The starting design was an 89-residue minibinder set against a largely helical face of histidine-containing phosphotransfer protein 1 from carrot (Daucus carota subsp. sativus).

Target sequence: MELFQMQKRYIEYNASMFREGYFDDQFKQLQQLQYGGSPGFVAEVVSMYLADSDSLFNVLTAAMDEEPKDFKKMDGYAHKIKGSSAGVGAQRVRDACIAFRGFCDEQNAEECMRCLVQAKQEYAIGKDKLHHLLMLERQIVEAGGIVPLLHLM

Starting design: MDVRERIVEVLEPFHDVGGVDFVVRILDRFIDTRNRENPEIILFFIRIFLKAYDDDDDDDKDDVQEILEQLEEIMAEYFEESDDDDDDD

Computed backbone of the complex, before any changes:
């Protein structure tokens, strides 16, 4: 595959992630920092975000299975996921965590479970999209090219 | 103390603010693996994260404001050193 075709695929896929609402301007800002001279910055931040989020969703799920429910503990885990998701621009995960925390404040276990299921679904989709984006970036870099700058799209 | 270490010191008391632990881990990783990282990249990274709290968070608002004030002080000192034509000192 030619380099320009790889770059076109990257641009189109990246645009779809924003159009579909999975990521917002925070993620674009991370991509700008990579373009400004920190190669692999986005991949590094994304890898750490996914590792932390995988762990937090695991402990949150385990806490949701406990009886009696410890809503403060669950709120704390969701607070951490919400914060890191907001910071990297994972908008759908952030919003689902906000809703979850609202139901923790109400001590409404049934709605907390519904929001947790939704948050995990949004996270799984966002994670797959991030893996695909990083694969496209790697293809460009391995071909000796430069990953396109997002604000030019 | 360099700018990156000062930033980590500002953030560590606020580990209960959502996402701050993640930011500290990112900064520690870049301090350890990318010696002499451009301070401008670090400052932009932190501003990006703190802007994410500005519109949506009720619980962290006072803590985020405190972090912002301390980081602005660090940034002002850093830019003053740069703006003083480094050769003057």
């Amino acid at each position: 595959m030619e380099l320009f075709q790889m770059q076109k695929r990257y641009i189109e896929y990246n645009a779809s992630m924003f159009r579909e609402g999975y990521f917002d301007d925070q993620f674009k800002q991370l991509q700008q920092l990579q373009y400004g001279g920190s190669p692999g910055f986005v991949a590094e931040v994304v890898s750490m975000y996914l590792a932390d989020s995988d762990s937090l969703f695991n402990v949150l799920t385990a806490a949701m299975d406990e009886e009696p429910k410890d809503f403060k503990k669950m709120d704390g885990y969701a607070h951490k996921i919400k914060g890191s998701s907001a910071g990297v621009g994972a908008q759908r995960v952030r919003d689902a965590c906000i809703a979850f925390r609202g139901f923790c404040d109400e001590q409404n276990a049934e709605e907390c479970m519904r929001c947790l299921v939704q948050a995990k679904q949004e996270y799984a989709i966002g994670k797959d999209k991030l893996h695909h984006l990083l694969m496209l970036e790697r293809q460009i870099v391995e071909a000796g090219g430069i990953v396109p700058l997002l604000h030019l799209m | 103390m360099d700018v990156r270490e000062r930033i980590v010191e500002v953030l560590e008391p606020f580990h209960d603010v959502g996402g701050v632990d993640f930011v500290v881990r990112i900064l520690d990783r870049f301090i350890d693996t990318r010696n002499r990282e451009n301070p401008e990249i670090i400052l932009f990274f932190i501003r990006i994260f703190l802007k994410a709290y500005d519109d949506d968070d009720d619980d962290d608002k006072d803590d985020v404001q405190e972090i912002l004030e301390q980081l602005e002080e660090i940034m002002a000192e850093y830019f003053e050193e740069s703006d003083d034509d480094d050769d003057d000192d």

Binder helix 2 laid F22, I26 and F30 across target F41, V45, M48 and Y49, while its D21 and R25 formed salt bridges with target K80 and D52. Helix 3 placed F45 against target L30, L33 and F41, and F49 against target S84 and G87. All structures and effects on binding were computed with a model, not measured.

## Round 1: V17S, G19T

With V17S and G19T, the design was expected to be a much weaker binder. T19 pressed on target G83, while the binder lost G18's backbone hydrogen bond to target H79 and D21's salt bridge. The loop may lie too close to the target to fit a side chain at 19.

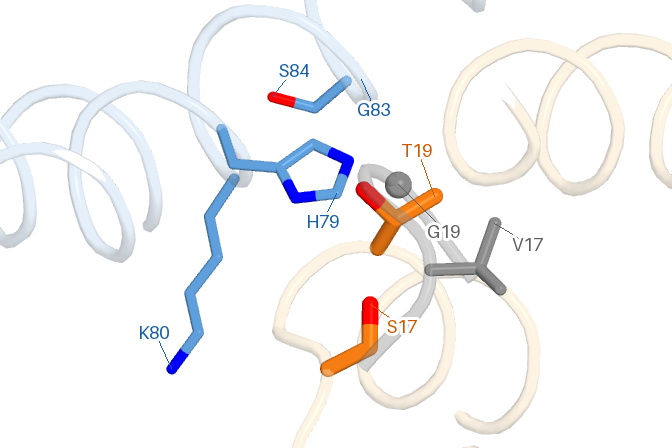
G19T and V17S near target H79, K80, G83 and S84, with old side chains gray, new ones orange and target residues blue. In every panel, a dashed line is a polar contact in that particular model; the text follows the consensus of the predictions, so the two can differ.

## Round 2: I26F, F30E, I48L

Swapping in I26F, F30E and I48L left predicted binding about the same. The larger F26 reached target F41 and L48 reached target L30, but E30 gave up the old ring's contact with target F41 and E44. Hydrophobic gains and losses may have cancelled.

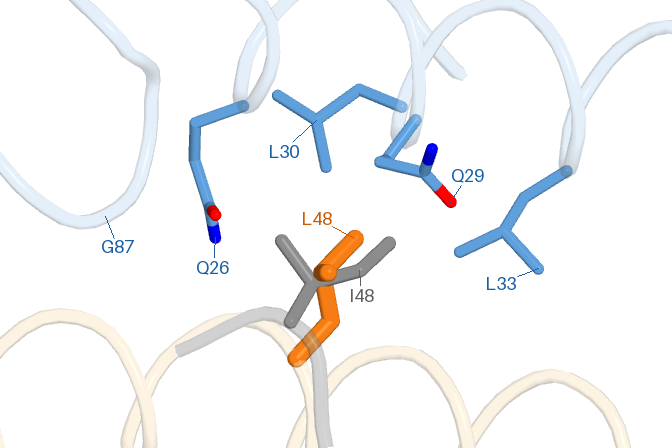
I48L beside target Q26, Q29, L30, L33 and G87.

## Round 3: G19E, F30S, D57F

Together, G19E, F30S and D57F were predicted to diminish binding. The binder shifted and E19 formed a salt bridge with target K82, but the small S30 lost target F41, and F57 found no lasting partner. The new charge pair apparently could not offset lost packing or a crowded loop.

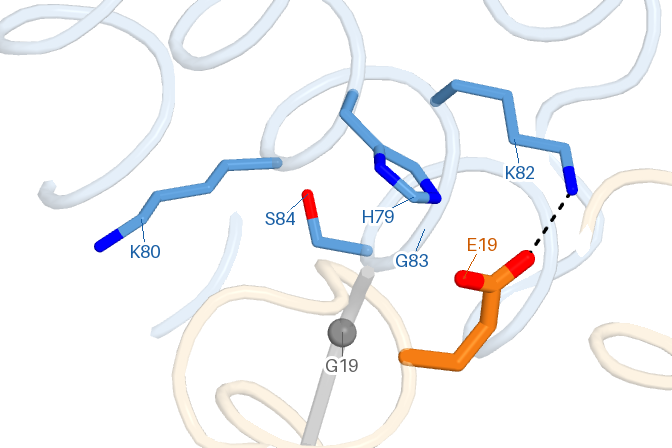
G19E among target H79, K80, K82, G83 and S84.

## Round 4: I48L, F49M

The I48L and F49M swaps were expected neither to help nor to hurt. L48 kept the backbone hydrogen bond to target Q26, which needs no particular side chain. M49 stayed on target G87 but left S84, so methionine seemed an adequate substitute in this setting.

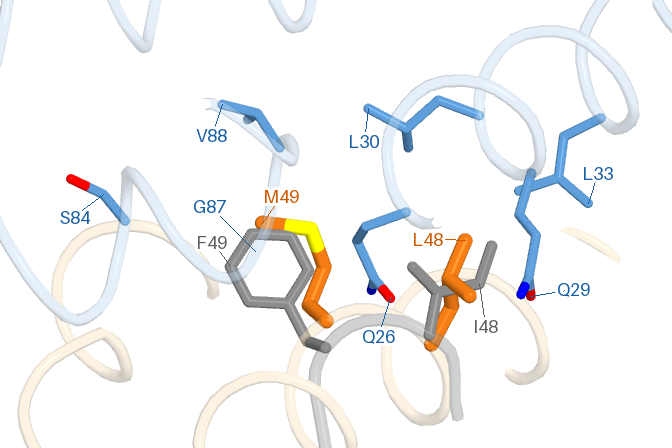
I48L and F49M with target Q26, Q29, S84 and G87.

## Round 5: R34E, I41L, D57L

By the model, R34E, I41L and D57L made the design about as likely to bind as before. E34 lost arginine's hydrogen bond to the backbone of target P39, suggesting that bond was dispensable. L41 held target L33 and added F41, while L57 made no stable contact.

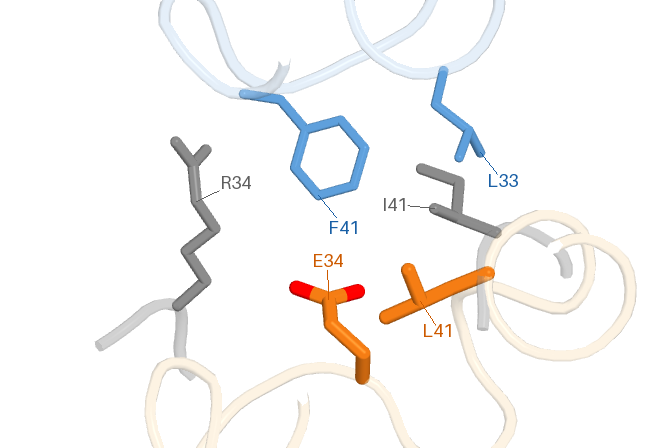
R34E and I41L near target L33 and F41, with the old binder overlaid on the new pose.

## Round 6: R25K, D57N

Predicted binding held steady with R25K and D57N. Lysine preserved the positive charge and the salt bridge to target D52. Binder position 57 again stayed out of the interface.

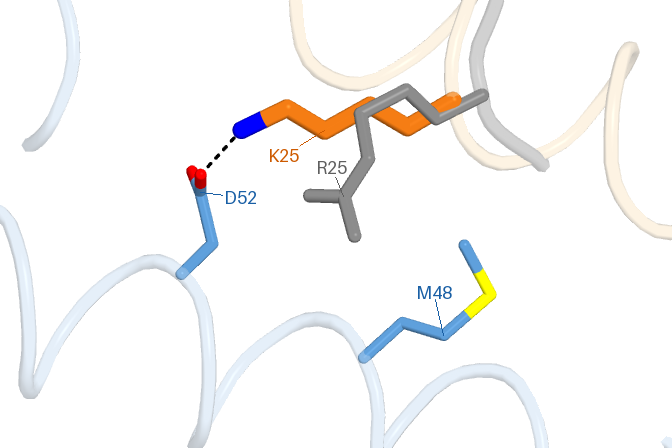
R25K beside target M48 and D52.

## Round 7: G19Q, D21M, D60N

The combination of G19Q, D21M and D60N was expected to hurt badly. Uncharged M21 could not pair with target K80, and both N60 and G18 lacked the earlier hydrogen bonds to target H79. Q19 rested on target G83, so crowding and lost polar contacts were both plausible causes.

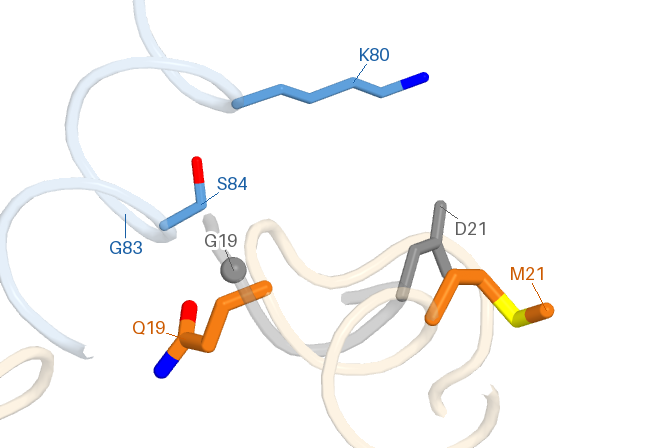
G19Q and D21M facing target K80, G83 and S84.

## Round 8: H15V, R34P, I41K

H15V, R34P and I41K made little difference to modelled binding. H15 had only grazed target K80, and losing R34's hydrogen bond was tolerated again. K41 still lay against target L33 and also hydrogen-bonded to its backbone, as lysine's long stem and polar tip allow.

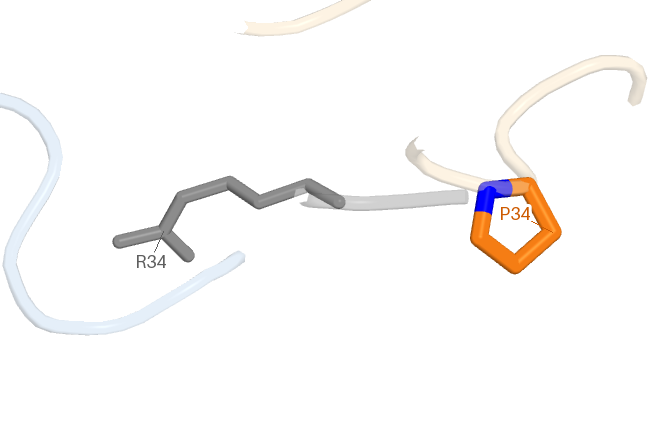
R34P, with the old binder overlaid on the new pose and no target residue near enough to draw.

## Round 9: R29K, Y53R

R29K with Y53R was predicted to boost binding, and this design replaced the start as the incumbent. Binder residue 29 moved from target M48 to E44, a suitable neighbour for a positive charge, while R53 lost tyrosine's contact with target G83. The binder shifted, bringing F22 onto target G87 and F44 onto target Q26. The gain may reflect this new seating, and neither swap could be credited alone.

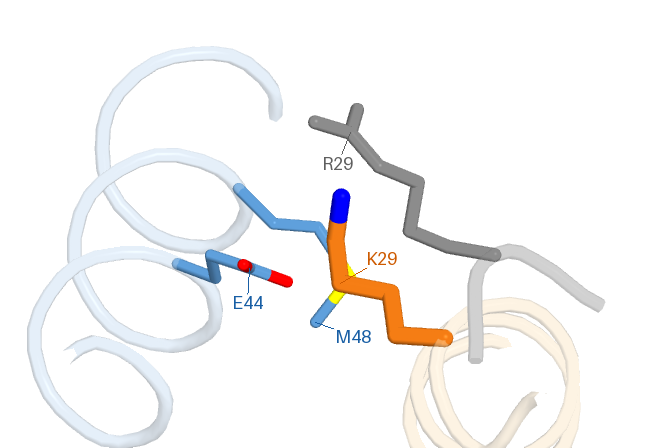
R29K beside target E44 and M48.

## Round 10: I26F, F30M, I48G

Adding I26F, F30M and I48G gave what was expected to be a stronger binder, and all three were carried forward. F26 spanned target F41, V45 and M48, and G48 made a backbone hydrogen bond to target Q26. Position 30 had no stable contact before or after. The pose moved again, letting binder E37 engage target S38 and F41. The ring probably filled the hydrophobic patch better, though I26F had brought no net gain in round 2, in different company.

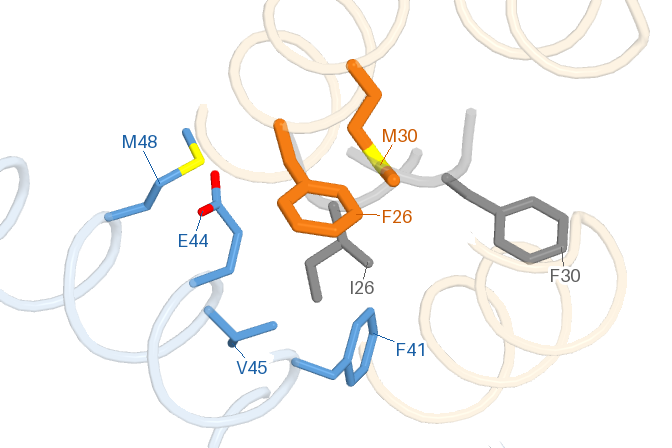
I26F and F30M with target F41, E44, V45 and M48.

## Round 11: R25Q, E37Q

The R25Q and E37Q variant was predicted to bind about as well as the new incumbent. Q25 lost the salt bridge to target D52, while Q37 kept a hydrogen bond to target S38. Neither binder charge appeared essential.

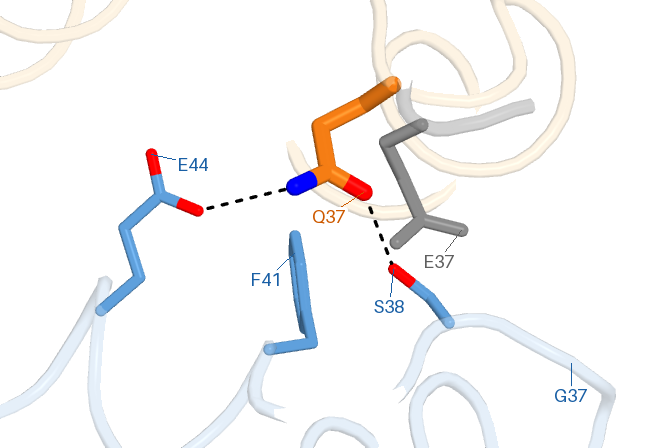
E37Q near target G37, S38, F41 and E44.

## Round 12: G19S, K29Y, D56E

After G19S, K29Y and D56E, the design was far less likely to bind, by the model. Y29 touched target E44 but lost the salt bridge that the incumbent's lysine made there, along with its contact to target M48. S19 met target G83, and E56 had no steady partner. The lost charge, the added bulk at 19 or both could be responsible.

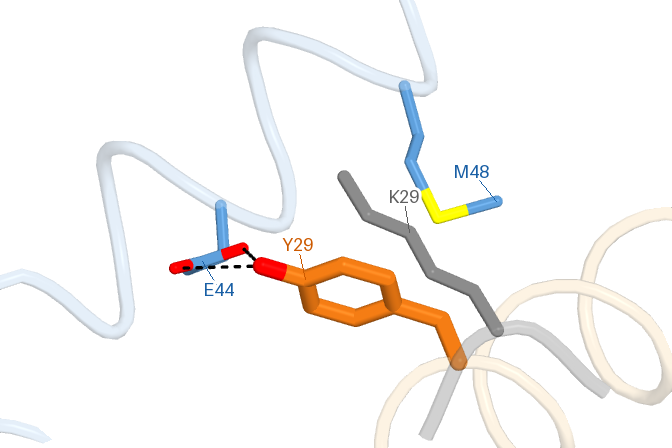
K29Y beside target E44 and M48.

## Round 13: L27A, F49M

L27A and F49M were predicted to diminish binding sharply. M49 kept target G87 but lost S84 and V88. L27 had no stable target contact, so trimming it may have loosened the binder's own fold. Because F49M was tolerated in round 4, its lost contacts alone did not clearly explain the drop.

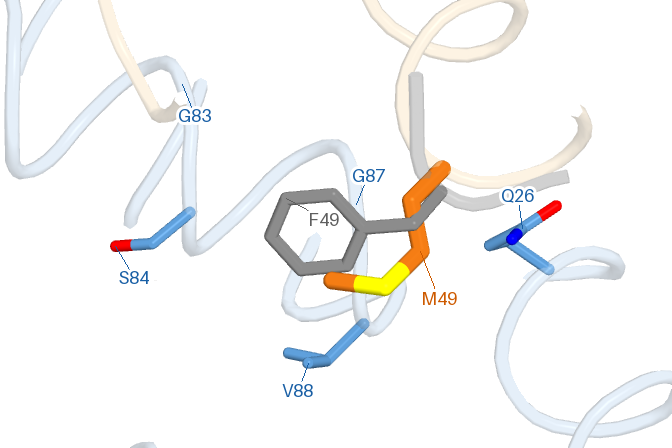
F49M facing target S84, G87 and V88.

## Round 14: G19N, F45G, F49M

A much weaker binder was expected from G19N, F45G and F49M. Removing the F45 ring gave up packing against target L30, L33, F41 and V45, probably a major cost. N19 hydrogen-bonded to the backbone of target G83 and M49 reached target V45, evidently without compensating.

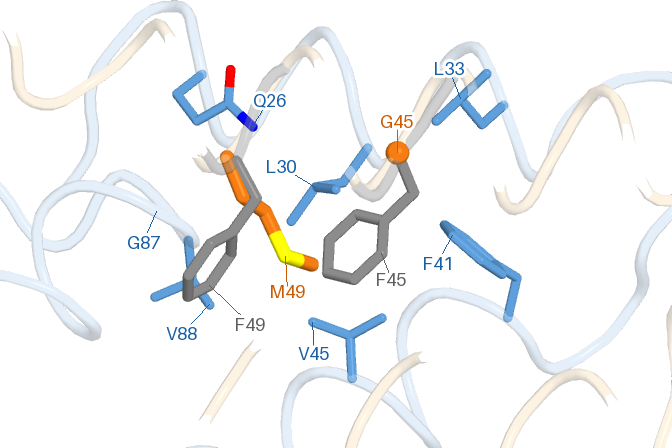
F49M and F45G with target L30, L33, F41, V45, G87 and V88.

## Round 15: R47A, F49M, R53I

The swaps R47A, F49M and R53I were expected to hurt greatly. I53 settled on target G83, M49 again lost target S84 and V88, and position 47 stayed off the interface. The binder shifted and its F45 left target F41 and V45, which may have outweighed the new loop contacts.

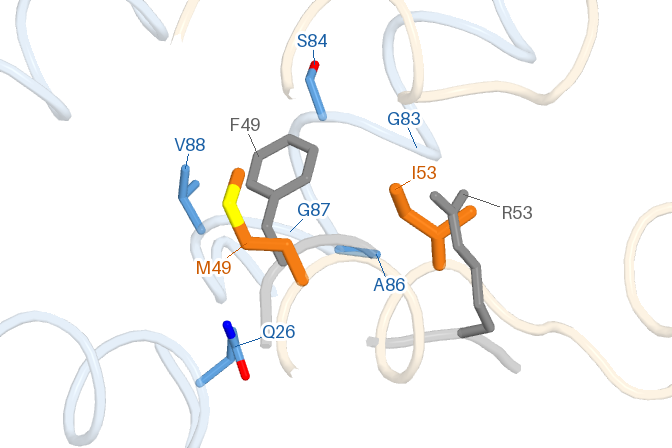
F49M and R53I near target G83, S84, A86, G87 and V88.

## Round 16: F26H, A52Q

By the model, F26H and A52Q made binding much less likely. H26 hydrogen-bonded to target D52 and abandoned target F41 and V45. Binder Q52 bonded to target K82, and in the shifted pose D59 lost its salt bridge with target R101. Hydrogen bonds seemed a poor trade for hydrophobic burial.

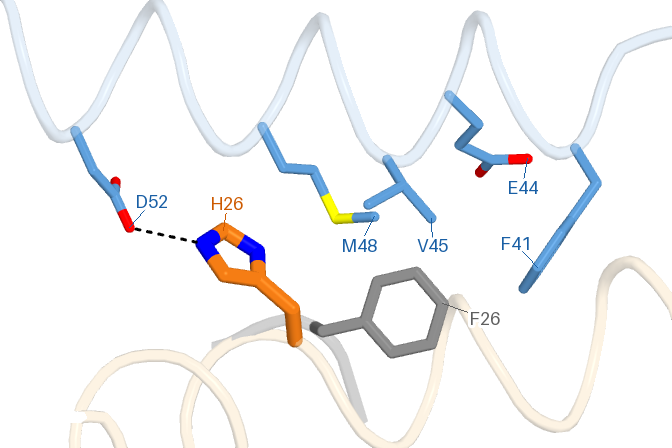
F26H among target F41, V45, M48 and D52.

## Round 17: F22Y, F44Y

F22Y and F44Y were predicted to weaken binding greatly. Y22 hydrogen-bonded to the backbone of target V45 but lost target S84, whereas Y44 only brushed target L33, as before. Burying a hydroxyl at 22 was the likelier cost, although the swaps were not separated.

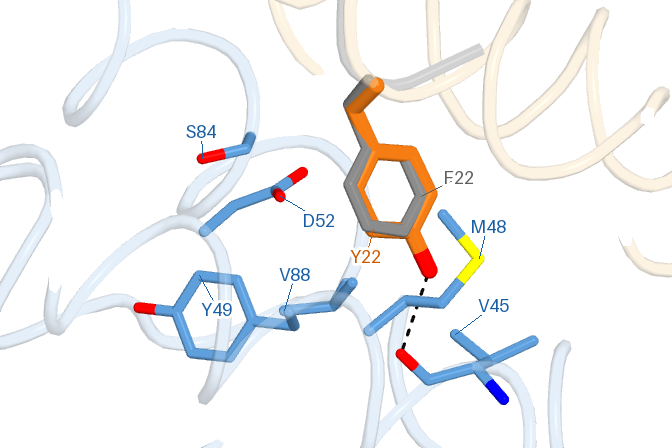
F22Y among target V45, M48, Y49, S84 and V88.

## The final design and what the target favors

The best design was the incumbent from round 10, carrying I26F, R29K, F30M, I48G and Y53R. It was expected to be a far stronger binder than the start.

Final design: MDVRERIVEVLEPFHDVGGVDFVVRFLDKMIDTRNRENPEIILFFIRGFLKARDDDDDDDKDDVQEILEQLEEIMAEYFEESDDDDDDD

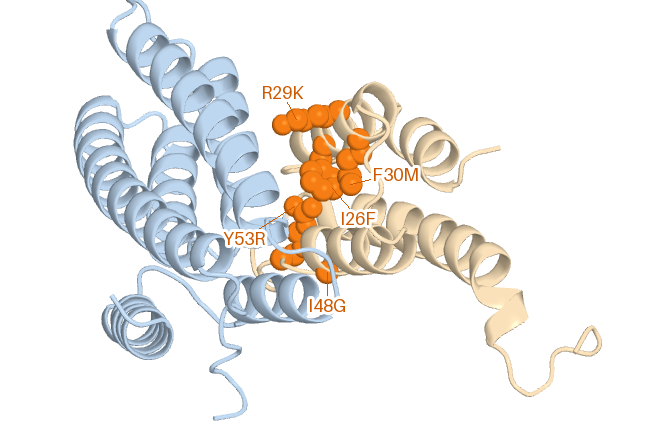
The final complex, with the target pale blue, the binder pale orange and side chains that differ from the start as orange spheres.

The predictions favored an interface built on binder phenylalanines: F22 on target M48, Y49 and S84; F26 on target F41, V45 and M48; F45 on target L30, L33, F41 and V45; and F49 on target S84, G87 and V88. Around these they favored complementary charges, with binder D21, K29 and D59 facing target K80, E44 and R101 respectively. Binder positions 25, 34, 37, 41 and 48 tolerated the changes tried.

Swaps always came in groups, so lessons about single positions remain inferences. The predictions argued most consistently for keeping binder G19 beside target G83, since every design with a side chain there fared worse. They also argued against more polar rings at binder 22 and 26, removing the ring at 45, trimming L27 and neutralizing 21 or 29. Methionine at 49 was tolerated only in the starting design alongside I48L, leaving phenylalanine the safer choice.